# Fitting a helical minibinder to an Hpt domain from Nisaea

The surface covered by this binder lies on helices in the C-terminal part of an Hpt domain-containing protein from Nisaea. It is a strip of mostly hydrophobic side chains, bordered by charged and polar ones. The binder is a 79-residue miniprotein that began with its third helix lying along that strip.

Target sequence, possibly one domain of the full protein: MSPAVLRRLEAVVNESRERFVVDLAGRLRTLRAAVQELIDGNMEQRDLLSLVFDESLQIKGMGGTIGYNVLSLIATTLNDFVTGRTKIGRIQFEILQLHIDAMYVVIADRITDNGGILEDQVLSGLRTAVRKFG

Starting binder: PDFDAMDEDELEAYVSRLEKRGVGDSDEEALEKIKDRLEKLAEEAGESDEPGSKTAYLRALAIIIRIALLMIEVARMNA

Folding the sequences together gives this model.
């Protein structure tokens, strides 16, 4: 493969990854807005949980596609947590918000980070919370 | 400890020590203060122009604290 072709392929891959990051950020803003609508009394729990299920599934797939493993794992845990639920209590709502906030932090940190001890601790803590209180 | 005098590395080290020995009810007040300090530092750092800023790092650490506080709250409910 010629050096010129390789440079062009690398540019396409980088541009595609940036489009995924922008899309992911948009999805997370949508989730945050929906959480606020629920708090404001403008959304039912069923509709929020359905939206979270749909969006976490998309984020799981997109994160895996671009190799952002921590993001994909957080989304997987959130998707499993909300699967089949039509209502949740206050503790479960906090767990849900923690997942959304954690994903947003991973995106804001540009997810190209190789994943440090801190990101592993966040993931481990979320999984523990779901296991114990979910 | 004076958490307002600690930088982010000192705060992380303190939290790591708590996690290793086991977080209990007596740590709740300290964790709340550490969380508040981290969120304030993240807000101040958000005025920085540097890419890959410490803002995300500080917020990630604050999320770990929020999880620890949740664990304490639920443990109290189950006691």
């Amino acid at each position: 493969m010629s050096p010129a072709v390789l440079r062009r392929l690398e540019a396409v891959v980088n541009e595609s990854r940036e489009r995924f990051v922008v899309d992911l950020a948009g999805r997370l803003r949508t989730l945050r807005a929906a959480v606020q609508e629920l708090i404001d009394g403008n959304m039912e729990q069923r509709d929020l949980l359905s939206l979270v299920f749909d969006e976490s599934l998309q984020i799981k797939g997109m994160g895996g596609t671009i190799g952002y493993n921590v993001l994909s794992l957080i989304a997987t845990t959130l998707n499993d947590f909300v699967t089949g639920r039509t209502k949740i209590g206050r503790i479960q709502f906090e767990i849900l918000q923690l997942h959304i906030d954690a994903m947003y932090v991973v995106i804001a940190d540009r997810i190209t980070d190789n994943g440090g001890i801190l990101e592993d601790q966040v993931l481990s803590g979320l999984r523990t919370a779901v296991r114990k209180f979910g | 400890p004076d958490f307002d005098a600690m930088d982010e590395d000192e705060l992380e080290a303190y939290v790591s020590r708590l996690e290793k020995r086991g977080v209990g009810d007596s740590d709740e007040e300290a964790l709340e203060k550490i969380k508040d300090r981290l969120e304030k530092l993240a807000e101040e750092a958000g005025e920085s122009d540097e890419p890959g800023s410490k803002t995300a790092y500080l917020r990630a650490l604050a999320i770990i604290i929020r999880i620890a506080l949740l664990m304490i709250e639920v443990a109290r409910m189950n006691a």

Every structure here was computed, and effects on binding were inferred from how those modelled complexes were rated, with nothing measured. Each variant was made from the best design so far, the current lead, and compared with it. Mutations always refer to the binder.

## 1. E73Y

E73Y was predicted to leave binding about the same. Glu73, on helix 3, had formed a salt bridge with the target's Arg90. The tyrosine hydrogen-bonded to that arginine and packed against both it and Ile91, while the binder's Leu70 lost its own contact with Ile91. The gains and losses may have cancelled, and the starting design remained the current lead.

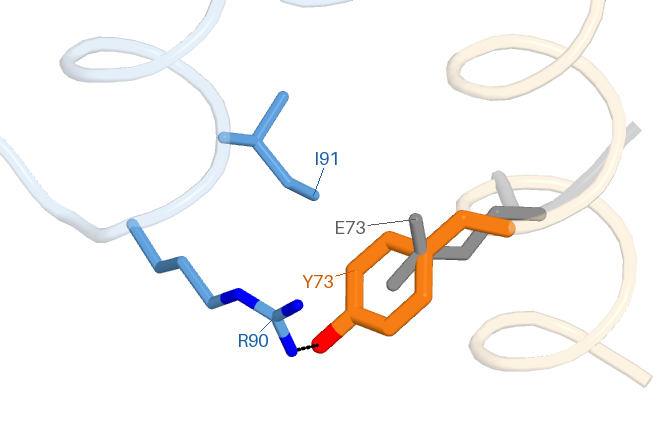
E73Y beside the target's Arg90 and Ile91, with the old side chain in gray, the new one in orange and target residues in blue. These views use one predicted model apiece and draw its polar contacts as dashes; the text counts only contacts that most of the models share.

## 2. I63F

With I63F, predicted binding diminished sharply. Ile63 sat midway along the contact face of helix 3, against the target's Asp101, Ala102 and Val122. The phenylalanine variant could not be placed on the target with confidence, so its contacts are uncertain. A rigid ring probably needs more room than this site offers, and isoleucine was kept.

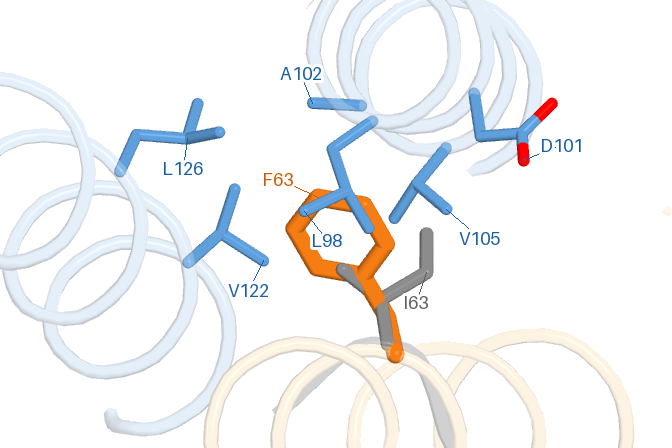
I63F among the target's Leu98, Asp101, Ala102, Val105, Val122 and Leu126.

## 3. E73Q

E73Q made no appreciable difference to predicted binding. Glutamine is about the size of glutamate but uncharged, and the salt bridge to the target's Arg90 gave way to a glancing contact. Together with the tyrosine result, this suggested that the charge pair contributed little. Glu73 stayed.

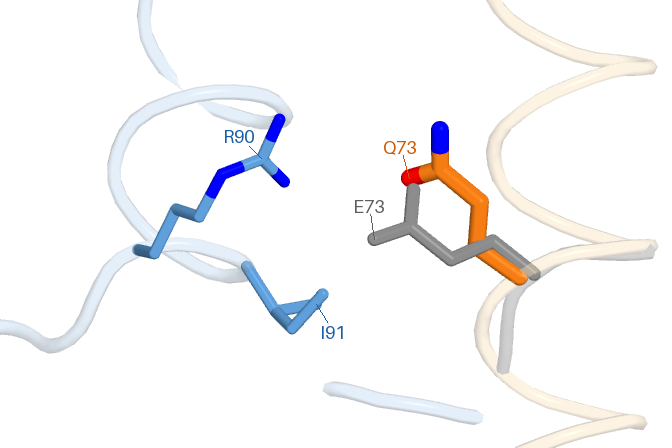
E73Q next to the target's Arg90 and Ile91.

## 4. L70A

L70A was predicted to diminish binding severely. Leu70, on helix 3, had rested against the target's Ile91 and Phe133, and with alanine no reliable binding arrangement emerged. A methyl group cannot reach as far as leucine, so the likely cost was an unfilled hydrophobic space. The mutation was dropped.

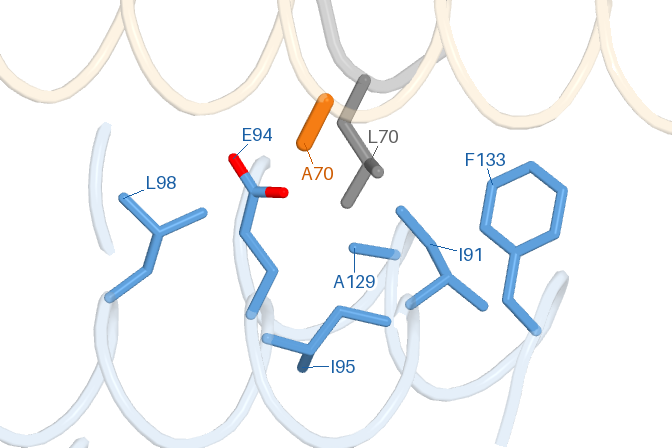
L70A with the target's Ile91, Glu94, Ile95, Leu98, Ala129 and Phe133.

## 5. I63R

For I63R, the prediction was a steep fall in binding. The target's Asp101 might look like a partner for arginine, but Ile63 also lay against the nonpolar Ala102 and Val122, and the variant had no dependable placement. Read alongside phenylalanine, this pointed to a site that wants a compact aliphatic side chain. Ile63 was retained.

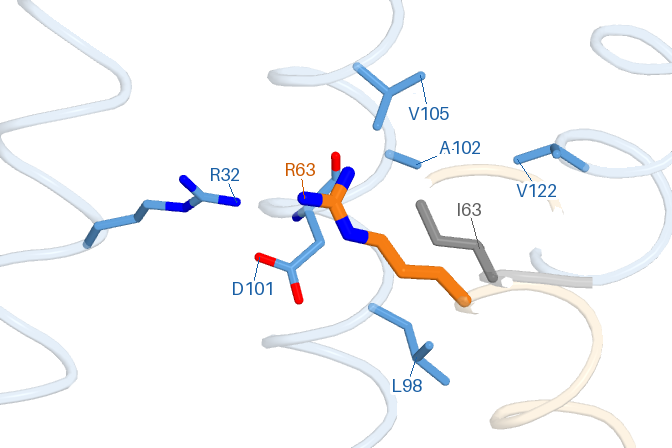
I63R, overlaid on the earlier design's pose, near the target's Arg32, Leu98, Asp101, Ala102, Val105 and Val122.

## 6. I67F

I67F diminished predicted binding. Ile67, one helical turn beyond Ile63, packed against the target's Leu98, Gly125 and Leu126, whereas the position of the phenylalanine variant was left uncertain. Glycine lets a neighbouring helix approach closely, and a larger side chain here may have held the two apart. The current lead was unchanged.

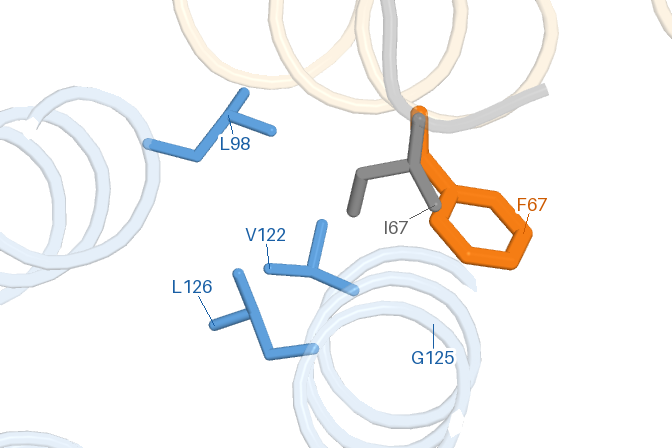
I67F facing the target's Leu98, Val122, Gly125 and Leu126.

## 7. R66Y

R66Y was expected to diminish binding greatly. Arg66, on helix 3, had made salt bridges with the target's Glu94 and Asp101 while packing against Leu98. The tyrosine variant yielded no trustworthy complex. A ring could in principle cover the leucine, but it has no positive charge for the carboxylates, which plausibly explains the loss. Arginine stayed.

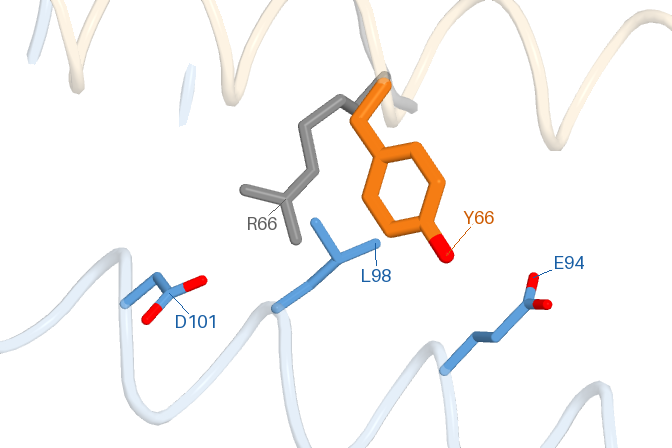
R66Y with the target's Glu94, Leu98 and Asp101.

## 8. E19N

Predicted binding was essentially unchanged by E19N. Glu19, on helix 1, only grazed the target's Gln121, and the shorter asparagine made no lasting contact at all. Elsewhere, the binder's Ala56 picked up a contact with the target's Ala108. Neither shift seemed to matter much, and the mutation was not carried forward.

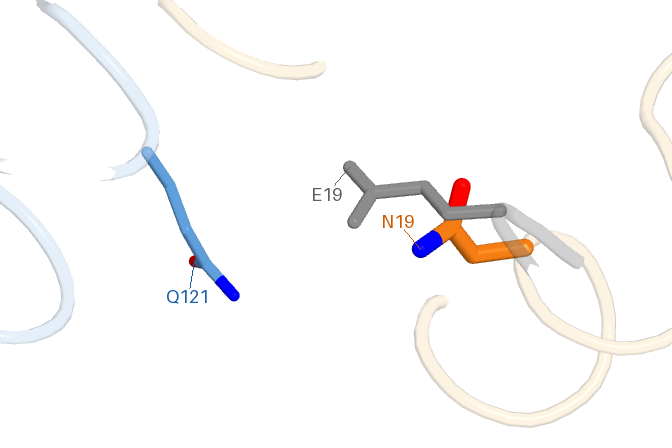
E19N near the target's Gln121.

## 9. A60K and R66T

Together, A60K and R66T were predicted to diminish binding. On helix 3, Ala60 had touched the target's Leu118, and Arg66 had paired with Glu94 and Asp101. The double mutant's placement was too uncertain to show what replaced those contacts. Threonine removed a charge from an acidic site, while lysine introduced one beside a hydrophobic residue. Either could have been responsible, and neither was kept.

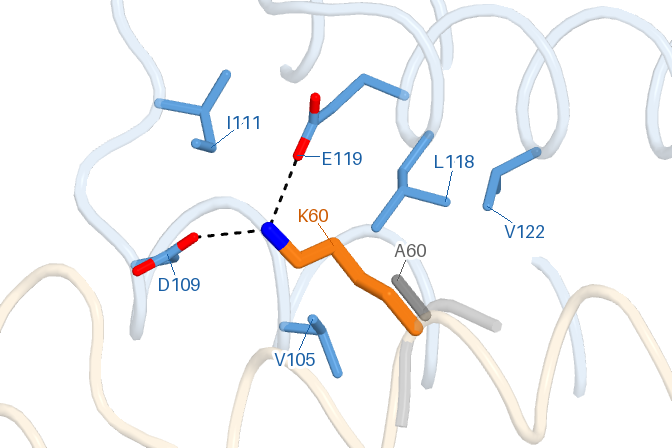
A60K with the target's Val105, Asp109, Ile111, Leu118, Glu119 and Val122.

## 10. R66A and I67R

Combining R66A with I67R diminished predicted binding drastically. In effect, the arginine moved one residue along, which turns a side chain about a hundred degrees around a helix. It left the target's Glu94 and Asp101 for the position that had faced Leu98, Gly125 and Leu126, and no convincing complex resulted. Lost salt bridges and a charge in a nonpolar site could both have contributed. The starting design remained the current lead.

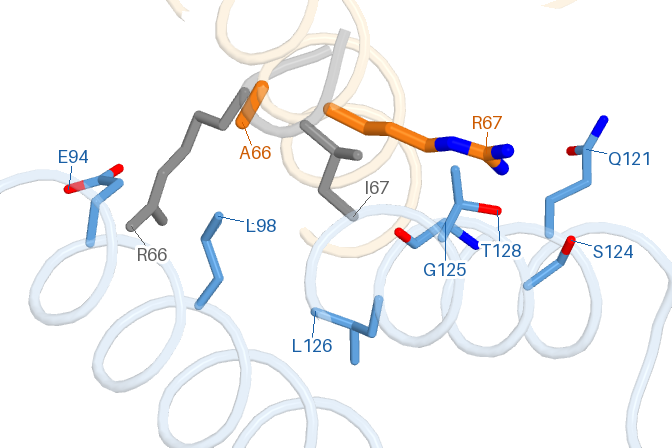
R66A and I67R, overlaid on the earlier design's pose, with the target's Glu94, Leu98, Gln121, Ser124, Gly125, Leu126 and Thr128.

## 11. M71F

M71F was predicted to boost binding. Met71, toward the end of helix 3, had packed against the target's Thr128, Ala129 and Phe133, and phenylalanine kept the same partners. A flat, less flexible ring may cover this patch better, particularly beside another aromatic residue. The gain came even though the binder's Leu70 lost contact with Phe133. This variant became the current lead.

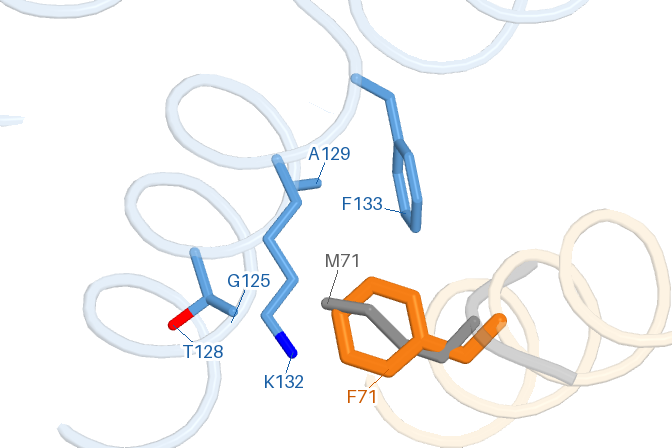
M71F against the target's Gly125, Thr128, Ala129, Lys132 and Phe133.

## 12. I67Y

I67Y brought a large predicted drop in binding. Isoleucine's packing against the target's Leu98, Gly125 and Leu126 gave way to a complex that could not be modelled reliably. Tyrosine has the bulk of the phenylalanine tried earlier, plus a hydroxyl that would be costly to bury without a partner. The site appeared too tight for a ring, and Ile67 was kept.

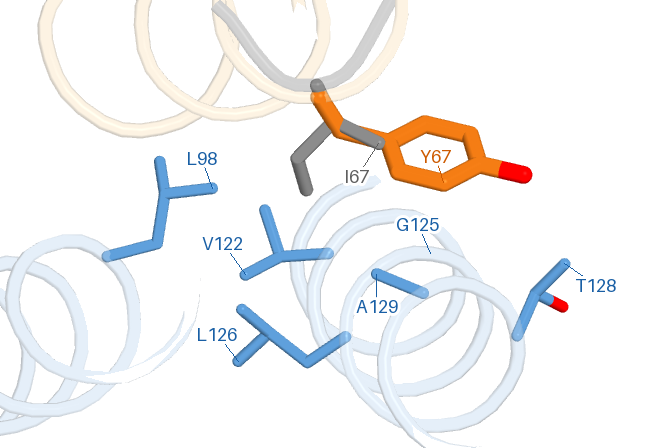
I67Y among the target's Leu98, Val122, Gly125, Leu126, Thr128 and Ala129.

## 13. Y57H

With Y57H, predicted binding held roughly steady. Tyr57, early in helix 3, lay against the target's Leu118, and histidine did likewise. The smaller, more polar ring apparently sufficed for this contact but offered no advantage, so tyrosine remained.

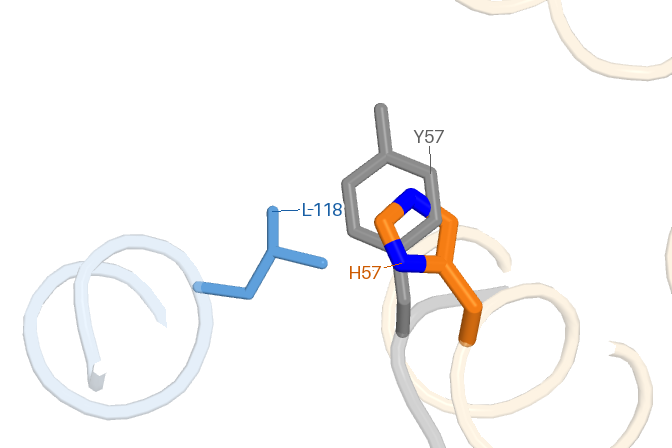
Y57H beside the target's Leu118.

## 14. D49G

D49G had little effect on predicted binding. Position 49 lies in a binder loop, and neither aspartate nor glycine engaged the target in a sustained way. Removing a charge and adding backbone freedom seemed to be tolerated there. The current lead kept Asp49.

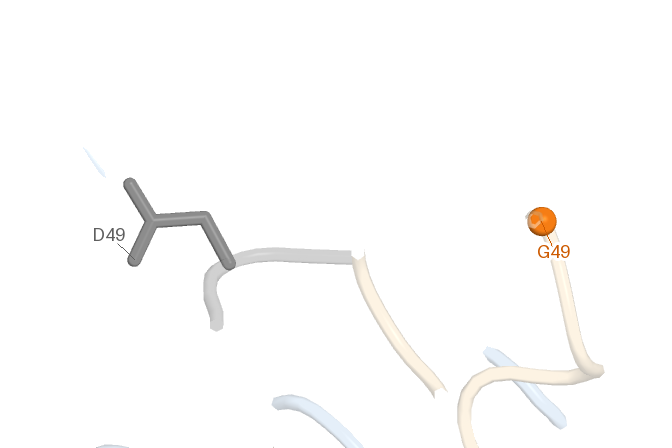
D49G, with the previous binder overlaid on the new pose and no target residue near enough to draw.

## 15. E12H

E12H boosted predicted binding. Neither the original glutamate nor the histidine, on helix 1, held a consistent contact with the target at this stage, so the contacts do not explain the result. The mutation joined M71F in the current lead.

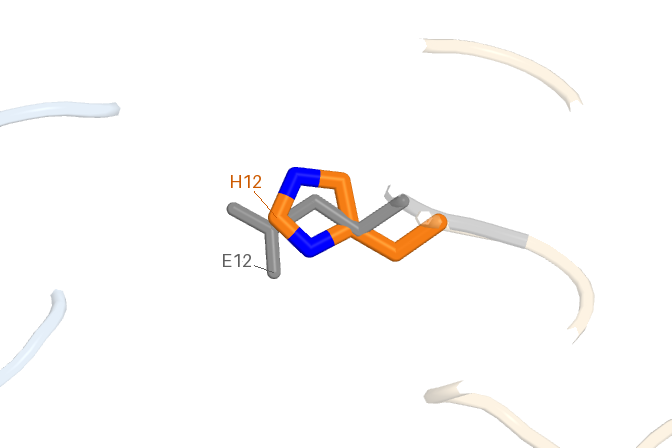
E12H, with no target residue close enough to be shown.

## 16. A60L

A boost in binding was predicted for A60L. Alanine had reached only the target's Leu118, whereas leucine also packed against Val105 and Glu119. The larger hydrophobic side chain probably filled space that alanine had left open. The earlier lysine at this position was also larger, but it was charged and came with a second mutation. Although the binder's Arg66 lost its salt bridge to the target's Glu94, A60L was carried forward.

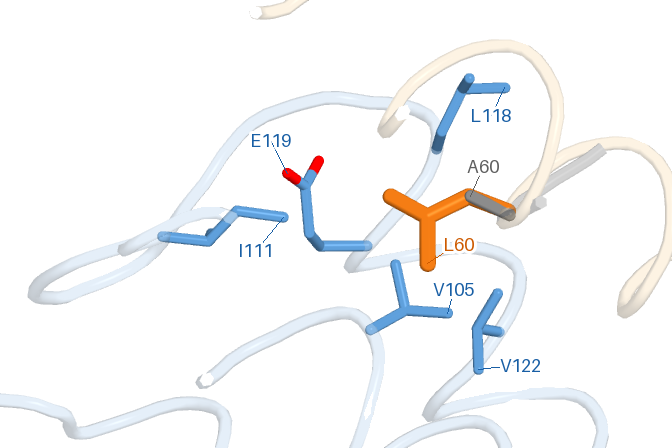
A60L among the target's Val105, Ile111, Leu118, Glu119 and Val122.

## 17. A42L and R59Q

The pair A42L and R59Q was predicted to boost binding. Position 42, on helix 2, had no persistent target contact before or after. On helix 3, Gln59 packed against the target's Val105 as Arg59 had, and the salt bridge between the binder's Arg66 and the target's Glu94 returned. Leucine may have firmed up the binder's own fold, or a neutral side chain may have suited the valine better, but neither mutation was tested alone. Both entered the current lead.

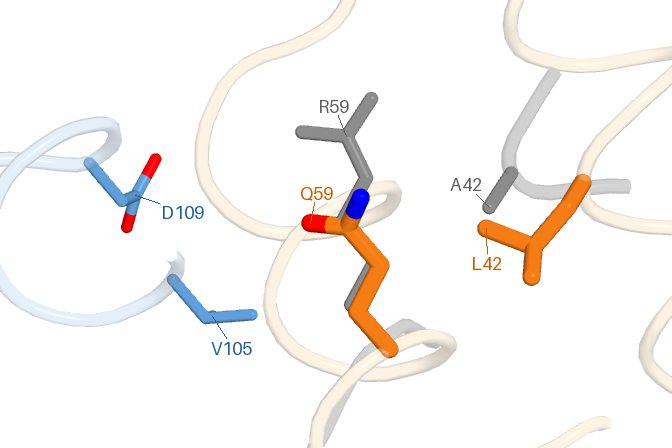
A42L and R59Q, with the target's Val105 and Asp109.

## 18. L70K

L70K was predicted to diminish binding heavily. In the current lead, Leu70 packed against the target's Ile91 and Glu94. Lysine kept both contacts and formed a salt bridge with Glu94, but it also came close to the positively charged Arg90. Meanwhile, the binder's Arg66 lost its bridge to Glu94, its Glu73 lay near that same acidic residue, and its Met77 lost contact with Ile91. The new ion pair thus seemed to come at the expense of its surroundings. With the alanine result, this argued for a sizeable, uncharged side chain, and Leu70 stayed.

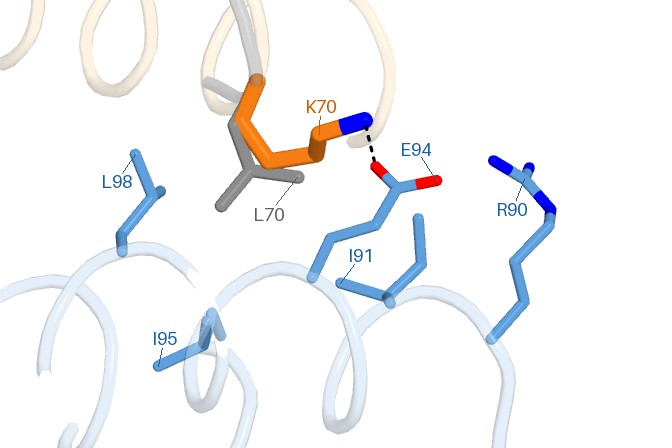
L70K with the target's Arg90, Ile91, Glu94, Ile95 and Leu98.

## The final design

The best design was variant 17, which carried E12H, A42L, R59Q, A60L and M71F.

Final binder: PDFDAMDEDELHAYVSRLEKRGVGDSDEEALEKIKDRLEKLLEEAGESDEPGSKTAYLQLLAIIIRIALLFIEVARMNA

Its predicted binding was far stronger than that of the starting design, and its interface was modelled with confidence. Helix 3 supplied most of the contacts, with Leu60 now also reaching the target's Val122. Helix 1 contributed too: His12 packed against the target's Leu118, and His12, Ser16 and Glu19 hydrogen-bonded to Gln121. These histidine contacts had not been evident when the mutation was introduced, so they offer only a tentative explanation for its benefit.

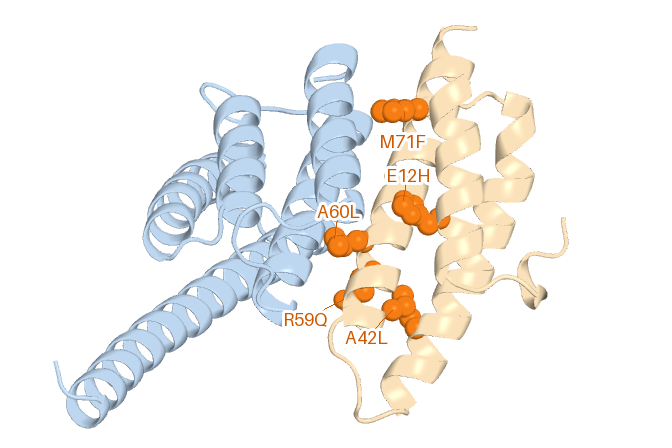
The whole final complex, with the target in pale blue, the binder in pale orange and side chains that differ from the start as orange spheres.

## What this target wants from a binder

The predictions favor a helix whose hydrophobic side chains are sized to each part of the strip. In the middle, the binder's positions 63 and 67 did best with isoleucine, facing the target's Ala102 and Val122 and its Leu98, Gly125 and Leu126, respectively. Extra bulk was favored on either side, with leucine at 60 against the target's Val105 and Leu118, and phenylalanine at 71 against Thr128, Ala129 and Phe133. Position 70 did best with leucine beside the target's Ile91.

Among charged residues, the models favor arginine at 66, within reach of the target's Glu94 and Asp101. Every variant lacking it fared worse, although the bridge to Glu94 was lost in one that improved. The binder's positions 19, 49, 57 and 73 tolerated the substitutions tried. His12 and the pairing of Leu42 with Gln59 were also favored, for less certain reasons.

The predictions argue against aromatic rings at 63 or 67, trimming 70 to alanine, and placing a positive charge in the hydrophobic row at 63, 70 or probably 67, even where an acidic target residue lies close by.